# Nanobody variants against a CipC-like protein

## The starting interface

The starting design was a 124-residue nanobody modelled against a helical surface of a CipC-like antibiotic response protein from Dikarya.

Target sequence: MAWGWEESEHAHREVYNGEQHHEGKFSHEFAAGAASFAAMKAYEDYERKEGKPVSHAFAKELIAGIVGGEVDKLAETKGMDWFDREKAHRHAKQNAEHMYEERYERRNY

Starting nanobody: QVQLVETGGGLVQPGGSLRLSCAASGFSFDLYPMGWARQVPGKGLEWVSYIFNEGSAHYQSSVKGRFTISRDNAKSTVYLQMNSLKPEDTAVYYCARTYLVVTGGHPGVSASYWGQGTQVTVSS

The predicted pose of the binder on its target:
């Protein structure tokens, strides 16, 4: 389940900027996309302020720490207790790492 | 149900060592950074150390070089090895499941769950 930046941004927009709570359950994959996008935007704010981390491995550790908070926030803010938080968290971590690799590791600097 | 249970506290002389353990249950331990905080009598709670999912460790300046945080994801346990203990290390030590929040580009550590604490007393 490796969502790109575009798909994850769409999920985030629908979850955070939609006009109403979704009556149906979000899949843990959809919730993971939204949370991973939010986590990557937070990481980019960090990088803009603090500069590049010492390594890609540390960057991914930071992102993993942020992802946990974003999944919990999504569950509490949108009333999404119906999705499997653990599955969403694990998928969000994997997706955010993929997004990081796509943007920051596969480019030649 | 998330549970964090600390053990290993006690009374020790200055210069001594203790090893704290925190047994975690009720969640997928490998997904979360973990931390140790302490409450010194009459003072607020302060972070001592935290460790990322994959093992990168961070320490407050007053304990760096003396304390070592580690984790065993297979046993769902986080440890704090405390060496060269000083009277100012006397506190109740709490294990925490943590996450990061970035505010204005600065990362901060927050806790989602706390243990019940274990007393460490460093006294002659």
């Amino acid at each position: 389940m490796a969502w790109g930046w575009e798909e994850s941004e769409h999920a985030h927009r629908e979850v955070y900027n939609g006009e109403q709570h979704h009556e149906g359950k979000f899949s843990h994959e959809f919730a993971a996309g939204a949370a991973s996008f939010a986590a990557m935007k937070a990481y980019e704010d960090y990088e803009r302020k603090e500069g590049k981390p010492v390594s890609h491995a540390f960057a991914k550790e930071l992102i993993a720490g942020i992802v946990g908070g974003e999944v919990d926030k999504l569950a509490e803010t949108k009333g999404m207790d119906w999705f499997d938080r653990e599955k969403a968290h694990r998928h969000a971590k994997q997706n955010a790492e993929h997004m990081y690799e796509e943007r920051y590791e596969r480019r030649n600097y | 149900q998330v549970q964090l249970v600390e053990t290993g506290g006690g009374l020790v002389q200055p210069g001594g060592s203790l090893r704290l353990s925190c047994a975690a249950s009720g969640f997928s331990f490998d997904l979360y950074p973990m931390g140790w905080a302490r409450q010194v009598p009459g003072k607020g709670l302060e972070w001592v150390s935290y460790i990322f999912n994959e093992g990168s460790a961070h320490y407050q300046s007053s304990v760096k070089g003396r304390f070592t945080i580690s984790r065993d994801n297979a046993k769902s346990t986080v440890y704090l090895q405390m060496n060269s203990l000083k009277p100012e290390d006397t506190a109740v030590y709490y294990c925490a499941r943590t996450y990061l929040v970035v505010t204005g580009g600065h990362p901060g550590v927050s806790a989602s769950y706390w243990g019940q604490g274990t007393q460490v007393t460093v006294s002659s």

Numbering is sequential along each chain and follows no antibody scheme. All structures and outcomes here are computed predictions, untested by experiment.

CDR1 lay against target E86, H89 and R90, while CDR2 covered target F58, E61 and L62. In CDR3, L100 and V102 occupied a largely nonpolar patch formed by target A42, Y46, L62, G65 and I66, and binder R97 made a salt bridge with target D72. Every swap below was made in the binder.

## CDR2 and CDR3 along the helices

The variant combining E54R and S56G was disfavored by the calculation relative to the start. R54 still rested against target E61 and formed a salt bridge with target E97, but approached the like charge of target K93. G56 retained the backbone hydrogen bond to E61. The new salt bridge was evidently not enough, although neither swap could be blamed separately.

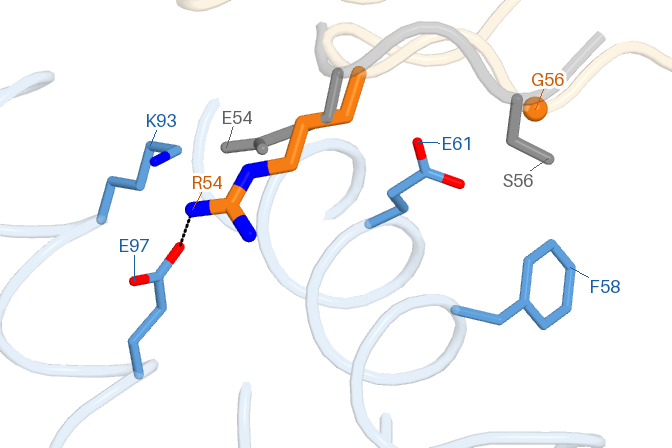
E54R and S56G near target F58, E61, K93 and E97, with old side chains gray, new ones orange and target residues blue. Here and below, any dashes link polar atoms that lie close in one sampled model; a bond that most other predictions lack is treated as absent in the text.

Together, Y99Q and V102M were predicted to be strongly deleterious. Binder Y99 had covered target G69, and V102 had nestled among target A42, Y46 and I66. The variant could not be placed reliably, so lost aromatic packing and crowding by the longer methionine were only possible explanations.

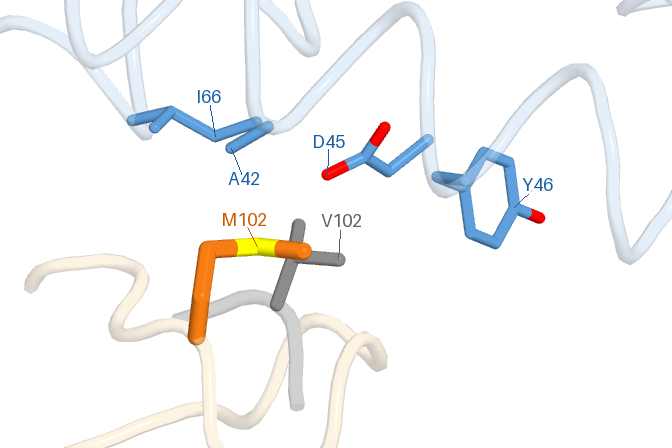
V102M with target A42, D45, Y46 and I66.

The calculation disfavored G55M in CDR2. The glycine had only grazed target E61, and the variant's binding geometry was uncertain. Glycine permits backbone turns that other residues adopt poorly, which may have mattered in this loop.

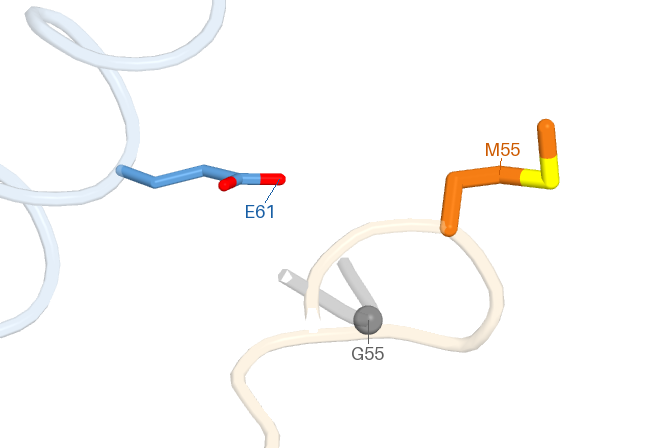
G55M beside target E61.

Pairing G104D with S112N in CDR3 was predicted to be beneficial. Both positions had been in marginal contact. Now D104 made a backbone hydrogen bond to target K49, and the longer amide of N112 hydrogen-bonded to target D72. Binder G55 also gained a backbone hydrogen bond to target E61, while binder S28 and H58 lost packing against target E86 and F58, respectively. The added polar contacts plausibly outweighed these losses, and both swaps entered the running best with their contributions unresolved.

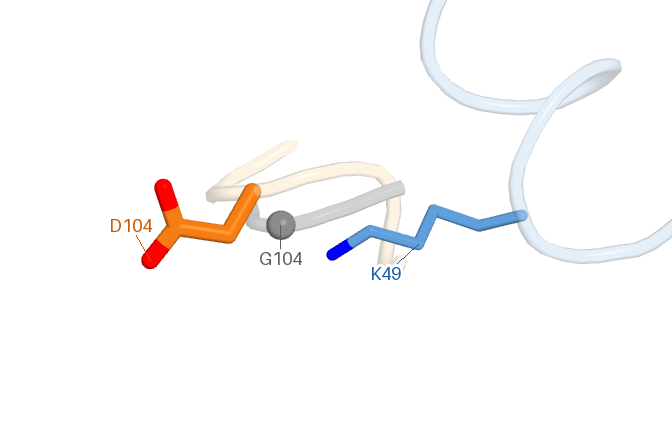
G104D beside target K49.

L100V was favored by the calculation and carried forward. Like leucine, valine lay against target L62, G65 and I66 and kept the main-chain hydrogen bond with G65. The unchanged contacts did not explain the gain, though a compact side chain may suit so close an approach between backbones.

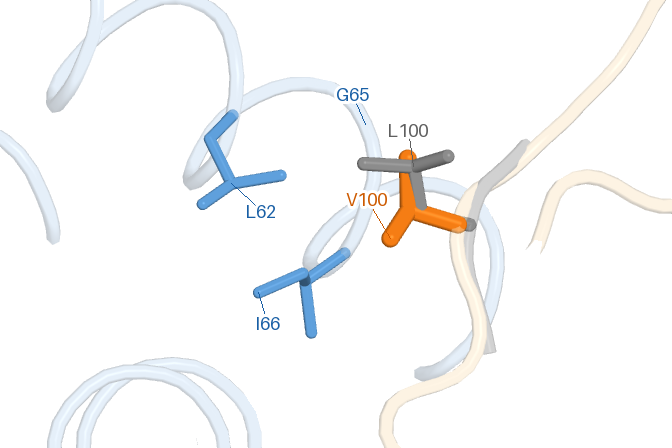
L100V with target L62, G65 and I66.

On this new running best, E54R alone was predicted to be deleterious. Both the packing and the backbone hydrogen bond with target E61 survived the charge reversal, so the contacts offered no clear cause.

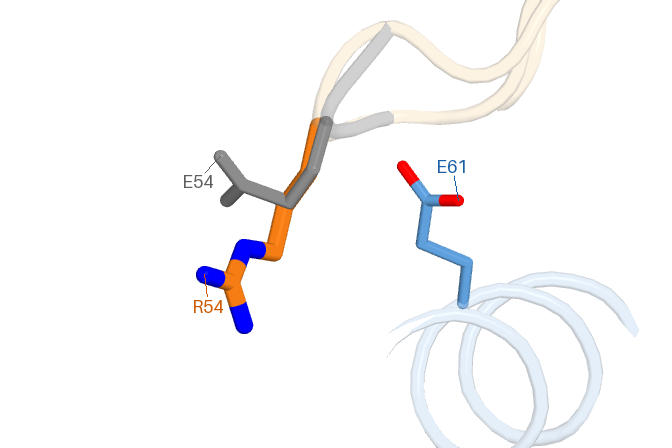
E54R next to target E61.

## CDR1 and the CDR3 contacts

The CDR1 swap Y32R was predicted to be beneficial and joined the running best. Tyrosine had leaned against target H89 and hydrogen-bonded to it. Arginine gave up that bond but kept the packing, added contact with target G68 and a hydrogen bond to its backbone, and formed a salt bridge with target D72. Its reach and positive charge probably suited this acidic site well enough to offset a further lost hydrogen bond, from binder S28 to target R90.

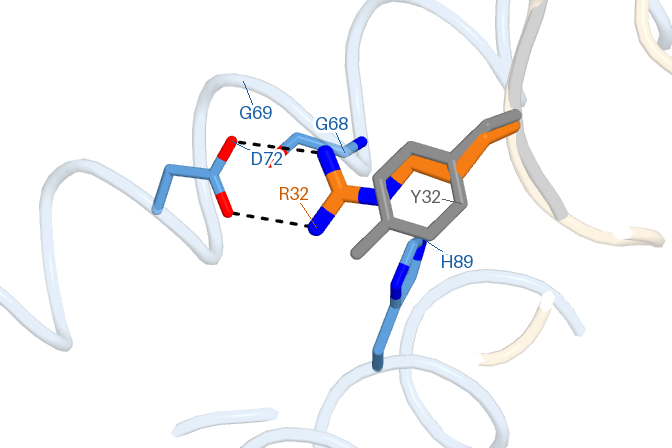
Y32R among target G68, G69, D72 and H89.

A variant carrying L31Q and H106R was strongly disfavored. Binder L31 had fitted against target H89, R90 and K93, whereas polar glutamine merely brushed H89 and K93. R106 lost the histidine's hydrogen bond to target E50 and put positive charge beside target K49. The salt bridge from binder D30 to target R90 also disappeared, as did some packing by binder R32 and P33. Either swap could have contributed.

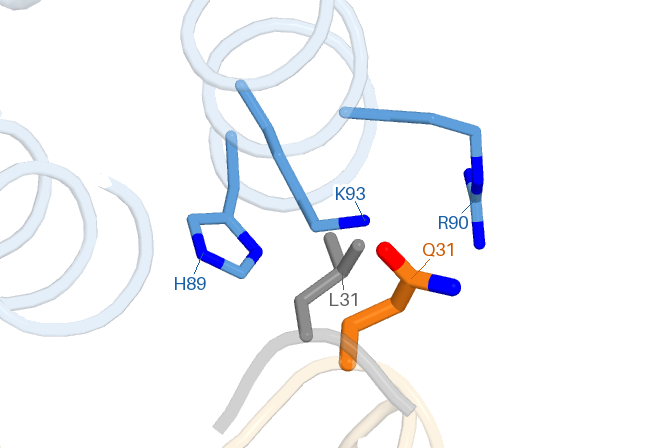
L31Q with target H89, R90 and K93.

S56F with P107F was predicted to be neutral, and the pair was not retained. F56 added packing against target A57 and E61, keeping the backbone hydrogen bond to E61 but losing the serine's side-chain bond. F107 stayed on target Y46 and exchanged target E50 for F58 and L62. The extra nonpolar contact may simply have balanced what was given up.

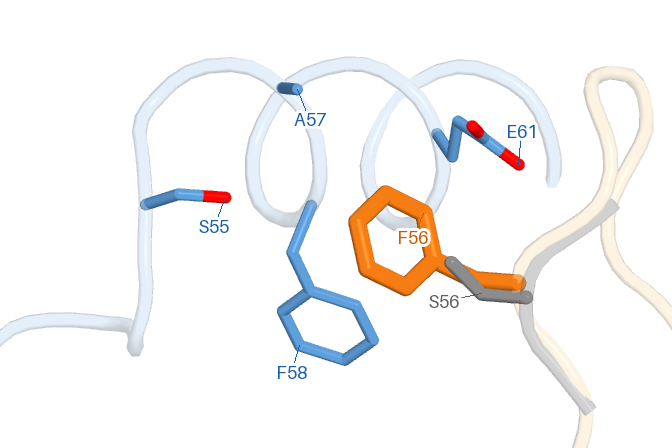
S56F near target S55, A57, F58 and E61.

The calculation strongly disfavored D104L combined with N112Y. D104 by then only skimmed target K49, and leucine found no consistent partner. Y112 lay against target D72 without the asparagine's hydrogen bond. Binder E54 and G55 lost their hold on target E61, although binder R32 and P107 gained contacts. An exposed leucine and a poorer partner for D72 were both plausible costs.

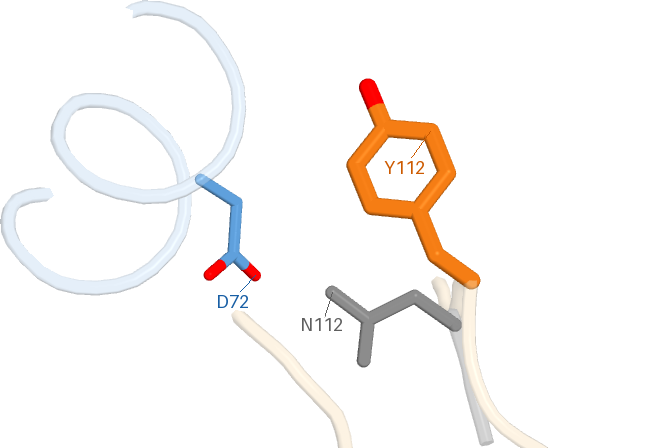
N112Y beside target D72.

R32G was predicted to be highly deleterious. It removed the side chain that had linked target G68, D72 and H89, and no dependable arrangement of the complex emerged. Together with Y32R, this suggested that the arginine served as an anchor.

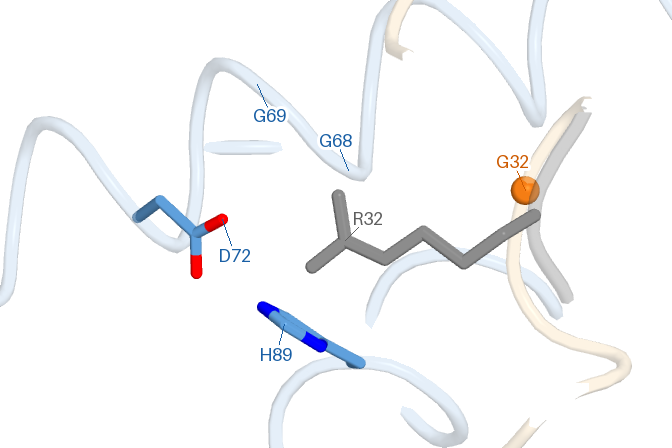
R32G with target G68, G69, D72 and H89.

## Central and peripheral positions of the three loops

In CDR2, F52L was predicted to be neutral, and phenylalanine stayed in the running best. Leucine maintained contact with target F58 and E61 but no longer reached L62, and binder P107 lost its packing against target E50. A smaller hydrophobic residue appeared sufficient here.

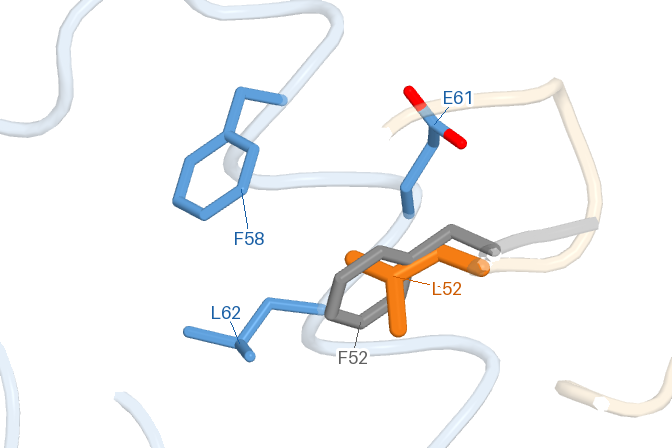
F52L with target F58, E61 and L62.

The combination of L31I and G105R was disfavored by the calculation. Isoleucine preserved the packing against target H89, R90 and K93. G105 had lain lightly along target D45, Y46, K49 and E50, of which arginine grazed only E50. Its binder neighbor H106 lost contact with K49 and E50, and P107 with E50. This pointed to a disturbed CDR3 loop, although G105R was never tried alone.

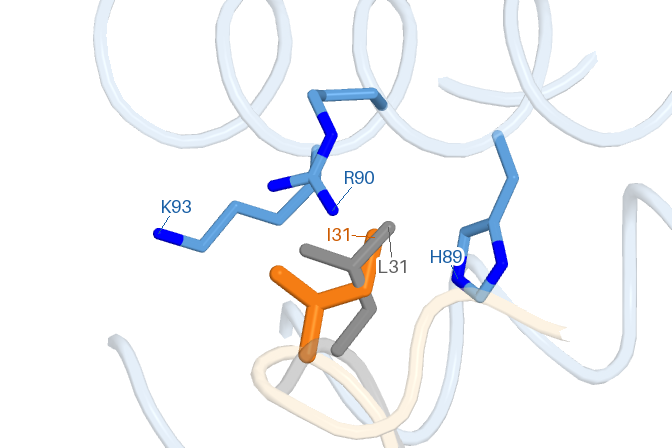
L31I beside target H89, R90 and K93.

G26F made no appreciable difference in the calculation and was not kept. Neither glycine nor phenylalanine engaged the target consistently, so the ring presumably had nothing to bury itself against.

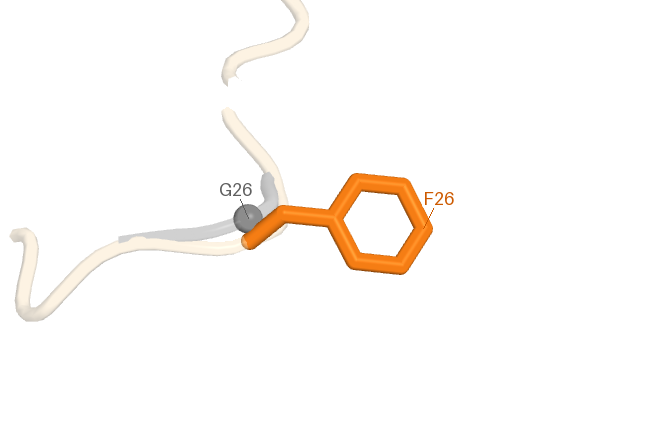
G26F, with no target residue near enough to be drawn.

Introducing R97H and Y99H together was predicted to be deleterious. H99 still covered target G69, but the shorter, mostly uncharged H97 lost the salt bridge to target D72. Binder V100, V102 and H106 lost packing against target L62, A42 and K49, respectively, while binder P107 picked up L62. The missing charge pair and looser CDR3 packing were likely costs, though the swaps were not separated.

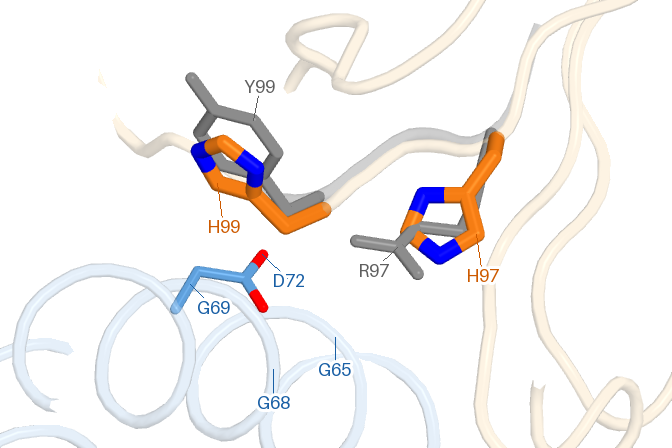
R97H and Y99H with target G65, G68, G69 and D72.

E54R, repeated with R32 now in the running best, was predicted to be neutral and was not adopted. Arginine kept the packing and backbone hydrogen bond with target E61 while approaching target K93. That repulsion could not account for the swap's varying outcomes, since it appeared here but not in the earlier, disfavored single swap.

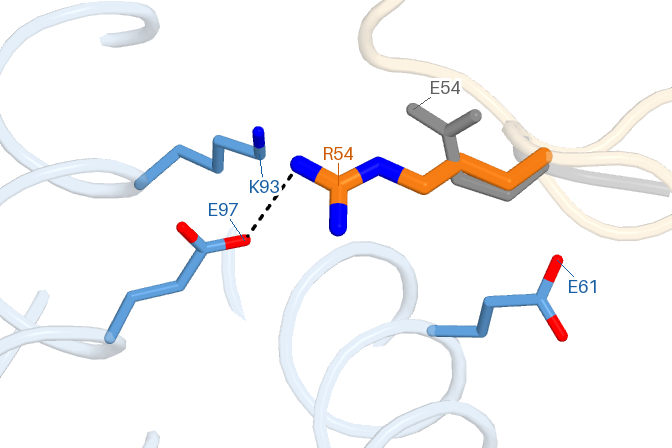
E54R near target E61, K93 and E97.

## The assembled interface

The best design overall carried Y32R, L100V, G104D and S112N. It was strongly favored over the start, and its interface was predicted with confidence.

Final nanobody: QVQLVETGGGLVQPGGSLRLSCAASGFSFDLRPMGWARQVPGKGLEWVSYIFNEGSAHYQSSVKGRFTISRDNAKSTVYLQMNSLKPEDTAVYYCARTYVVVTDGHPGVSANYWGQGTQVTVSS

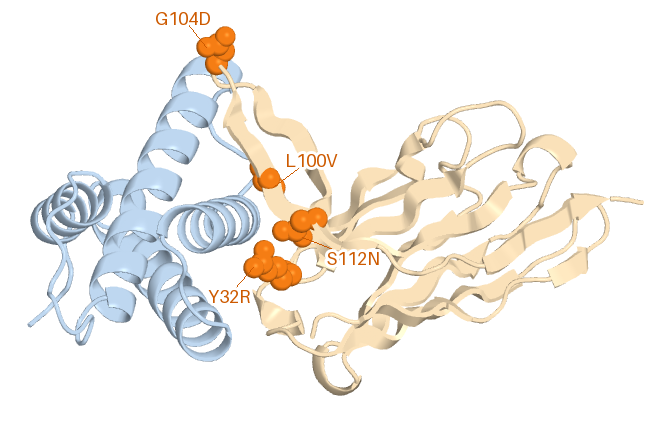
The whole final complex, with the target pale blue, the binder pale orange and side chains that differ from the start as orange spheres.

The predictions favored a binder that surrounded target D72 with positive charge and hydrogen-bond donors, here R32, R97 and N112. They also favored compact hydrophobic residues, V100 and V102, on the patch around target G65 and I66. Nonpolar side chains at binder positions 31 and 52 maintained packing near target H89 and F58, while binder D30 and H106 supplied polar partners for target R90 and E50, and CDR2 held target E61 through backbone hydrogen bonds.

The calculations argued against stripping the side chain from binder position 32 or replacing G55 with a bulky residue, and arginine at 54 never helped. With less certainty, because the swaps came in pairs, they discouraged glutamine at 31 or 99, methionine at 102, arginine at 105 or 106, and giving up the charged or amide groups at 97, 104 and 112. Added aromatic bulk at binder positions 26, 56 and 107 brought no predicted gain.